Scientist: The target is a dehydrogenase from Corynebacterium kutscheri: MSLTAAQVIENRRATRKYKDQDISDDVLQRVLDLTCAAPSAFNAQRADVVAVRDQNIKDAIFAASGQQQHKNAPVVLVFLARTDVPDDLETILPAERATWVGQFFATLDAASLRETAIKDAMILGSFSLIAAASEGLATSPTTGYDAEAVRNAIGAPENRAVAFVVALGYPDENPAHPGRQADRQIINHY

The starting nanobody, numbered sequentially, is: QVQLQESGGGLVQAGGSLRLSCAASGIDADIILMAWYRQTPGKQRERIAIINFLGNAKYVDSVKGRFTISRDDAKNTMYLQMNSLIPEDTAVYYCNLTSDKDYKSSEFWGRGTQVTVSS

Predicted starting complex, target first:
């Protein structure tokens, strides 16, 4: 009997120590497929995920983050946000809709265009945490790093921003739940 | 049935101002983009201003700083404030609206209003 979505969400922990056990291509593919089921504004799909197995690239990500799990994990996921107006909408959306969505993005200033792409990439990255947990994997989400160095380590072009980095592996620790404040839930008024 | 009604056109002396309005009725969808176009005889219709549902606007260089597009979503109405008018602004002005409902996009045009700027 598989876990429910609620069980996966409640059981997930930030985990920084992993077994010396590789993640199979089939498991990784299932995680990536579930990750990429995430919604995006207009379904414009402005976010990408780069799955890193190469040790030299993981070492470079570690150099940018100072986080040991980035060099020790079998896989590191890097989530990218496309910060300019997309040029591939006609391959994703019906032609008339692709025209309108492109025109909409062109009316945004640079800060808003970037912010909306990062929001989409964070949704994609959040789905990866749940997708990994549904496959028995643990994750370590990170937003603190030298983003330019991470972008260079994976060879991403300048019109991509690094929104999120996730280390991924079979857990070799059992962290306690860190607690959640009850006052983060507000109804009607702040 | 969606209908767009322009108003506010007419004759004005150079250096003057006009305010165009475009009232939309019959809309049962989200209005994504609103725009003003203009057309002089013998030339293709030119988009001069566009505004999205967040209020961000873009202009062609020839009107930037002189024209201001705005929208009032409570009235489903778009405006074009035209200041410091010059004879080259003489044209038929059309409002344009893009809507989206259930992932189906539609574009609508007004019938146009004449603006004439005398020297």
């Amino acid at each position: 009997m598989s876990l429910t979505a609620a069980q996966v969400i409640e059981n997930r922990r930030a985990t920084r120590k992993y077994k010396d056990q590789d993640i199979s291509d089939d498991v990784l593919q299932r995680v990536l497929d579930l990750t990429c089921a995430a919604p995006s504004a207009f379904n414009a799909q402005r976010a990408d995920v780069v799955a890193v197995r190469d040790q030299n690239i993981k070492d470079a990500i570690f150099a940018a983050s100072g986080q040991q799990q980035h060099k020790n994990a079998p896989v590191v996921l890097v989530f990218l946000a496309r910060t300019d107006v997309p040029d591939d909408l006609e391959t994703i959306l019906p032609a008339e809709r692709a025209t309108w969505v492109g025109q909409f993005f062109a009316t945004l200033d640079a800060a808003s265009l970037r912010e909306t792409a990062i929001k989409d990439a964070m949704i994609l990255g959040s789905f990866s945490l749940i997708a990994a947990a549904s496959e028995g994997l643990a994750t370590s989400p990170t937003t603190g790093y030298d983003a330019e160095a991470v972008r260079n380590a994976i060879g991403a072009p300048e019109n991509r921003a690094v929104a999120f980095v996730v280390a991924l592996g079979y857990p070799d620790e059992n962290p306690a739940h860190p607690g959640r404040q009850a006052d983060r839930q507000i109804i009607n008024h702040y | 049935q969606v209908q767009l009604q322009e108003s506010g056109g007419g004759l004005v002396q150079a250096g003057g101002s006009l305010r165009l309005s475009c009232a939309a009725s019959g809309i049962d969808a989200d209005i994504i983009l609103m725009a003003w176009y203009r057309q002089t005889p013998g030339k293709q219709r030119e988009r001069i201003a566009i505004i999205n549902f967040l209020g961000n606007a873009k202009y062609v260089d020839s009107v930037k700083g002189r024209f201001t597009i705005s929208r009032d979503d409570a009235k489903n109405t778009m405006y074009l404030q035209m200041n410091s008018l010059i004879p080259e602004d003489t044209a038929v002005y059309y409002c344009n609206l893009t809507s989206d409902k259930d992932y189906k996009s539609s574009e609508f045009w007004g019938r146009g209003t004449q603006v004439t700027v005398s020297s």

All structures and binding effects here are computed, not measured.

Is changing the binder with K58→N, Y103→Q and S105→V predicted to be harmful or helpful?

Colleague: Harmful, apparently. In the starting design, our reference, CDR2's K58 rests against target T107, while CDR3's Y103 and S105 meet target R97 and W100. The variant has no reliable placement, and no single change can be blamed.

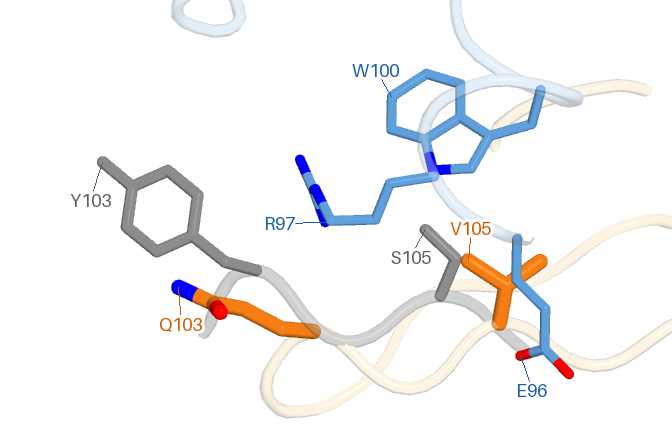
Binder S105→V and Y103→Q near target E96, R97 and W100, with old side chains gray, new ones orange and target residues blue. Only one of the repeated predictions is pictured each time, with dashes for its possible hydrogen bonds; the text follows the consensus of the predictions, so the two can differ.

Scientist: Does F53→M push predicted affinity up or down?

Colleague: Down, sharply. This CDR2 ring lies against target F104, and with methionine the binding arrangement becomes uncertain. A flexible chain probably cannot replace the broad contact between aromatic rings.

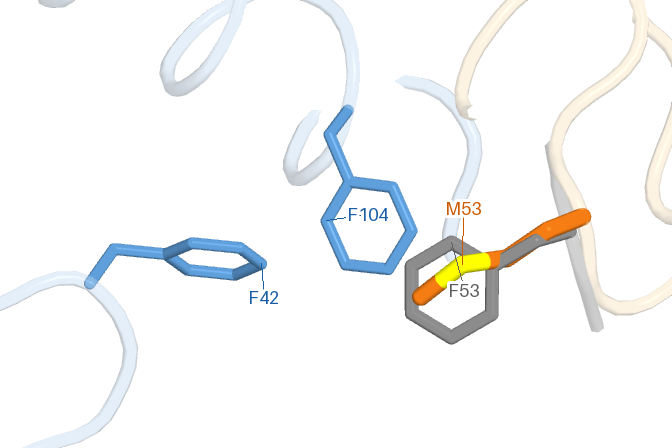
Binder F53→M near target F42 and F104.

Scientist: What is the expected affinity change for D100→E with D102→N?

Colleague: An increase, making this the reference. Both sit in CDR3. Glutamate keeps aspartate's salt bridge to target R97 and adds a hydrogen bond and packing with target W100, plausibly through its longer reach. Binder position 102 has no lasting contact either way, though neither change is tried alone.

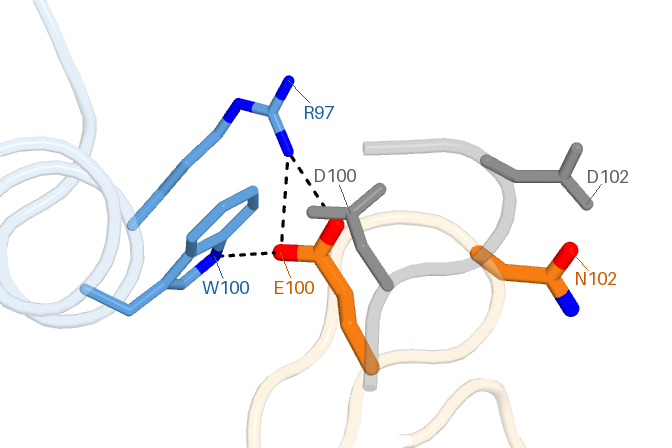
Binder D100→E and D102→N with target R97 and W100.

Scientist: If we introduce L33→I, N52→L, E100→R and S105→G, should we expect improvement?

Colleague: No, expect a steep decline, with no dependable pose. In the reference, CDR1's L33 touches target W100 and Q103, CDR2's N52 hydrogen-bonds to target T107, and binder S105 only grazes the surface. Leucine cannot make that bond, and arginine replaces target R97's acidic partner with a like charge. Either could contribute.

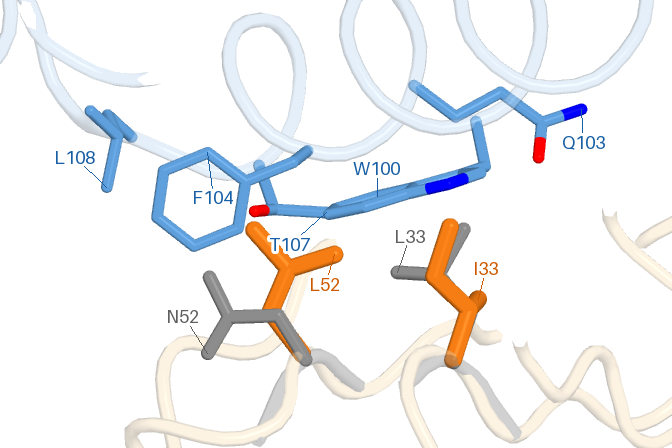
Binder N52→L and L33→I, overlaid on the earlier pose, with target W100, Q103, F104, T107 and L108.

Scientist: Are N52→I, L54→R, Y103→G and S105→N harmful or helpful in the predictions?

Colleague: Very harmful, apparently. Binder N52 and L54 both lean on target F104, while the two CDR3 residues make only faint contact. The variant finds no convincing fit. Losing N52's hydrogen bond and putting charge where leucine sat are possible causes.

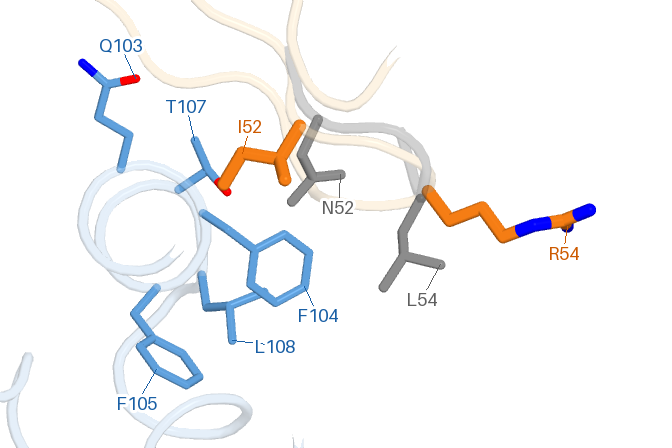
Binder N52→I and L54→R, overlaid on the earlier pose, with target Q103, F104, F105, T107 and L108.

Scientist: Which way do A57→S, T98→L, N102→D and Y103→G move predicted affinity?

Colleague: Far down, leaving the pose unresolved. Binder A57 and N102 have no persistent contacts, Y103 brushes target R97, and CDR3's T98 sits against target W100. Leucine may fit poorly there, or glycine may loosen the loop, but the contacts don't settle it.

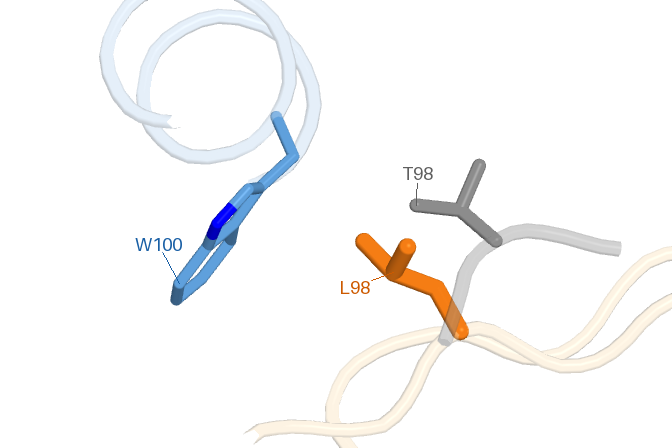
Binder T98→L beside target W100.

Scientist: What affinity change is expected from N52→I with L54→S?

Colleague: A large decrease, with no trustworthy placement. Isoleucine cannot keep the hydrogen bond to target T107, and serine offers target F104 much less nonpolar surface than leucine. Either loss might unsettle CDR2.

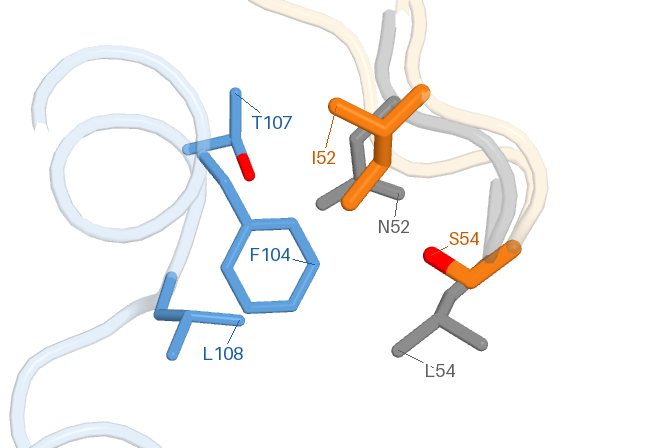
Binder N52→I and L54→S near target F104, T107 and L108.

Scientist: Should we expect L33→F with F53→V to improve the binder?

Colleague: No, expect a major decline and an uncertain pose. Phenylalanine adds bulk where leucine meets target W100 and Q103, while valine removes the ring facing target F104. Losing that ring also hurts with methionine, so it may be enough.

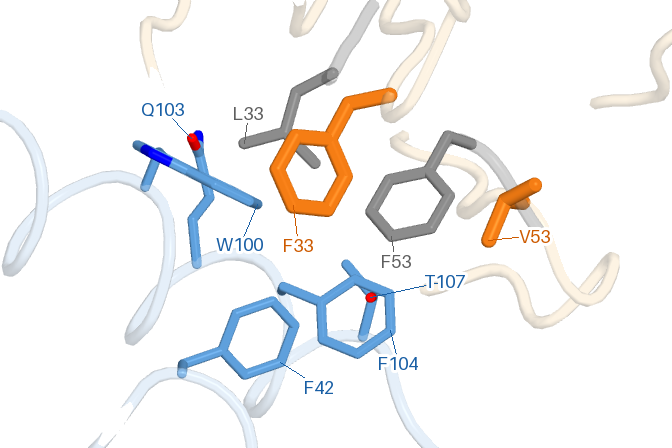
Binder L33→F and F53→V with target F42, W100, Q103, F104 and T107.

Scientist: Is L33→V alone predicted to be harmful or helpful?

Colleague: Very harmful, apparently; the binder no longer docks convincingly. Valine is still hydrophobic, but shorter and branched near the backbone, so it probably cannot reach target W100 and Q103 as leucine does.

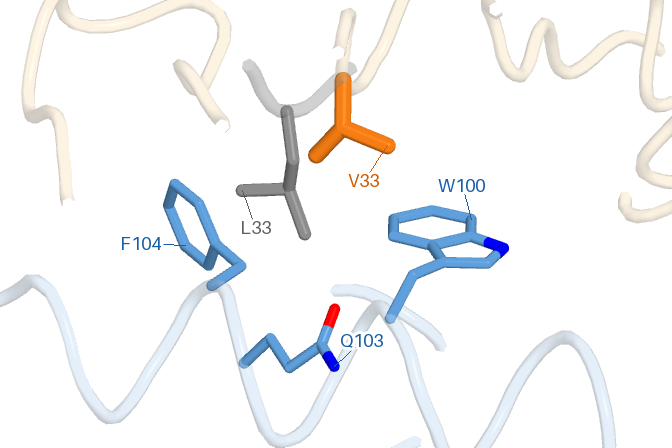
Binder L33→V with target W100, Q103 and F104.

Scientist: I'd welcome your opinion on whether I32→K pushes predicted affinity up or down.

Colleague: Up, and it becomes the reference. Both side chains at this CDR1 position contact target W100, and binder E100 now also nestles against target R97. Lysine's long carbon chain may suit the ring while leaving its charge in water.

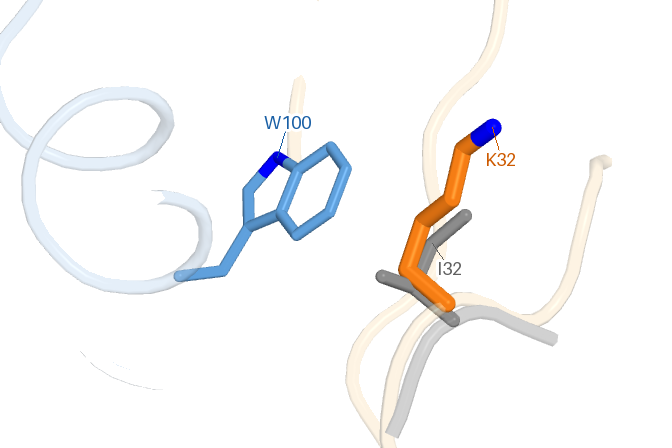
Binder I32→K beside target W100.

Scientist: What is the expected affinity change for N52→M with S105→Y?

Colleague: A large decrease, without a credible pose. In this reference, binder N52 hydrogen-bonds to target T107, and binder S105 touches target E96 and hydrogen-bonds to target W100. Both replacements are bigger, so crowding is plausible.

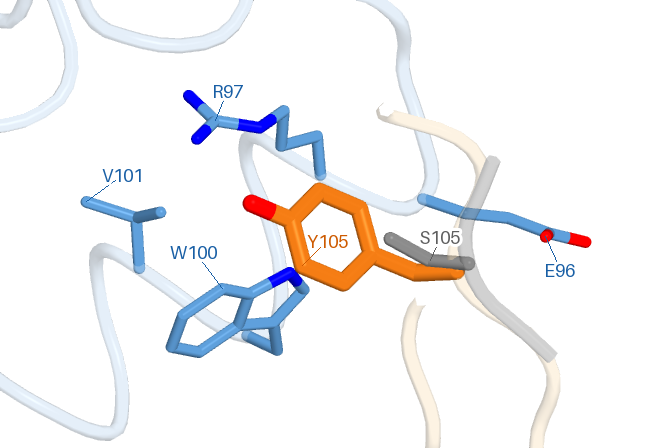
Binder S105→Y, overlaid on the earlier pose, with target E96, R97, W100 and V101.

Scientist: If we introduce Y103→L, should we expect improvement?

Colleague: No, expect no meaningful change, so the reference stays. Tyrosine lies against target R97, whereas leucine only skims it. That ring contact seems dispensable.

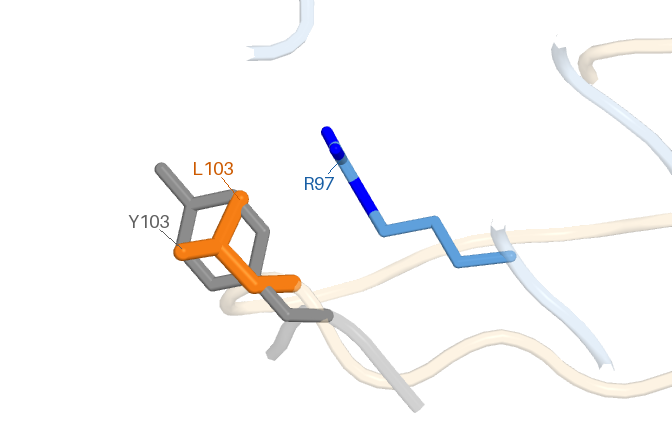
Binder Y103→L beside target R97.

Scientist: Are A29→G, K32→L and M34→S predicted to harm or help?

Colleague: Harm, apparently. All are in CDR1. Leucine contacts target W100 as lysine does, and the other two positions make no sustained contact before or after. The contacts don't explain the decline.

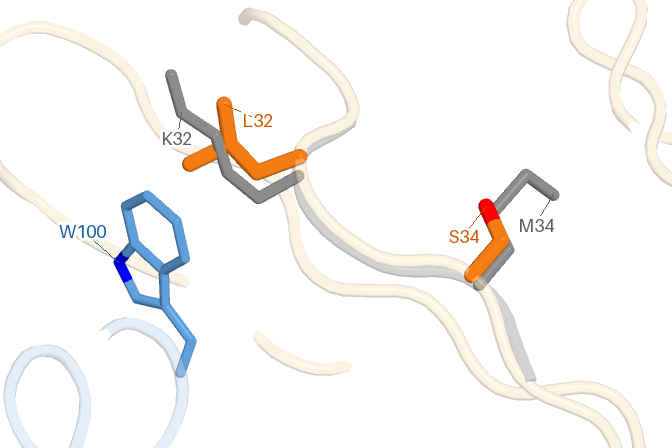
Binder K32→L and M34→S with target W100.

Scientist: Does S105→R send predicted affinity up or down?

Colleague: Steeply down, with no reliable docking. Serine fits against target E96 and hydrogen-bonds to target W100. Arginine might seem a partner for E96, but is probably too large here, and target R97 could repel it.

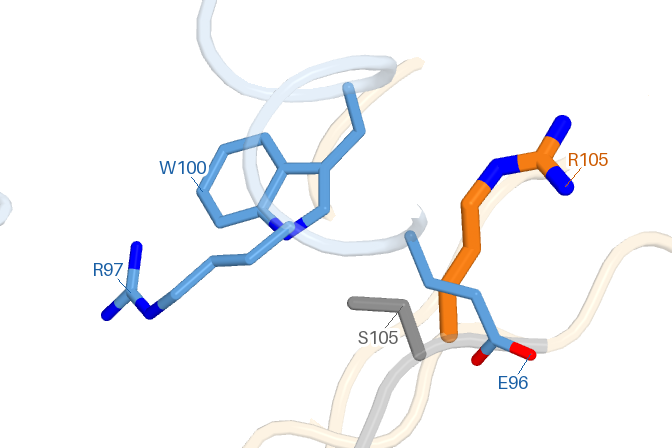
Binder S105→R near target E96, R97 and W100.

Scientist: What affinity change is expected from L33→M, N52→S, S99→A and S105→A?

Colleague: An increase, giving a new reference. Methionine retains leucine's contacts with target W100, Q103 and F104. Binder S52 stays against target F104 without the hydrogen bond to T107. Binder A105 gives up the bond to target W100 and rests against E96 and R97. Binder position 99 still makes no regular contact, while binder I50 switches from target T107 to Q103. No change earns individual credit, but both hydrogen bonds look expendable, so size or shape may better explain earlier declines involving binder position 52.

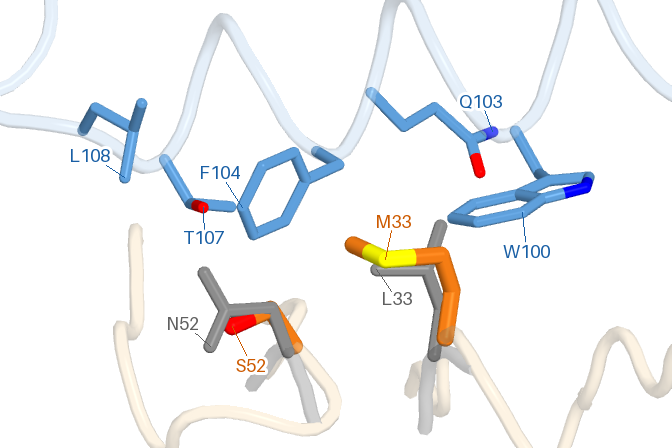
Binder L33→M and N52→S with target W100, Q103, F104, T107 and L108.

Scientist: With L54→I, K58→R and T98→Y, should we expect improvement?

Colleague: Yes, improvement is expected, and these carry forward. Isoleucine preserves the contact with target F104. Arginine still lies against target T107 and adds a hydrogen bond to its backbone. Tyrosine spans target E96, T99 and W100, where threonine meets only W100. Either addition could help, but they aren't separated.

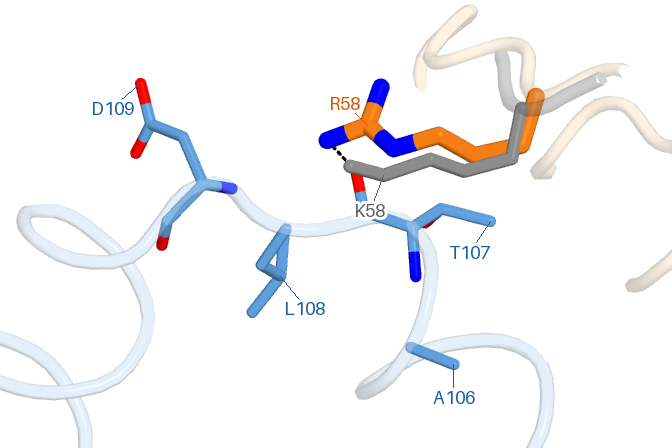
Binder K58→R with target A106, T107, L108 and D109.

Scientist: Which design comes out best overall?

Colleague: That latest variant, predicted to be far better than the start, with a confidently modelled interface: QVQLQESGGGLVQAGGSLRLSCAASGIDADIKMMAWYRQTPGKQRERIAIISFIGNARYVDSVKGRFTISRDDAKNTMYLQMNSLIPEDTAVYYCNLYAEKNYKASEFWGRGTQVTVSS

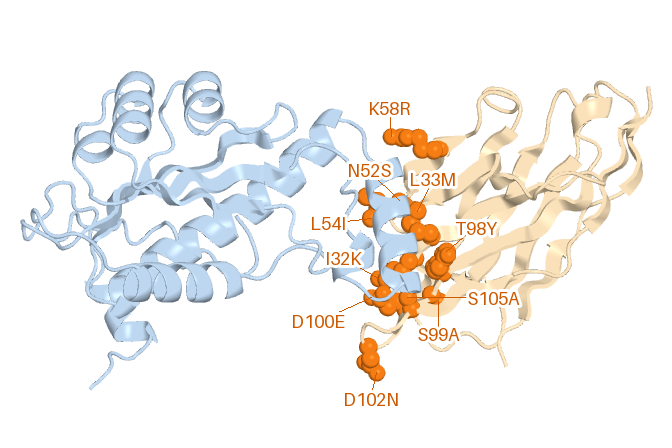
The final complex, target pale blue and binder pale orange, with side chains that differ from the start as orange spheres.

Scientist: What does this target want from a binder?

Colleague: The predictions favor close packing around the target's helical W100 and F104. On the binder, that means aromatic F53, a long unbranched or leucine-like hydrophobic residue at 33, and lysine at 32. The best design also has nonpolar I50 and I54 against target Q103 and F104, and Y98 spread across target E96, T99 and W100.

For polar contacts, they favor binder E100 pairing with target R97 and W100, and binder R58 reaching target T107's backbone, though both arrive alongside other changes. Small side chains appear to suit binder positions 52 and 105, while 103 tolerates leucine.

The clearest things to avoid are losing the ring at binder 53, valine at 33 and arginine at 105. On combined changes alone, the predictions also discourage bulky hydrophobics at binder 52, polar residues at 54 and a positive charge at 100.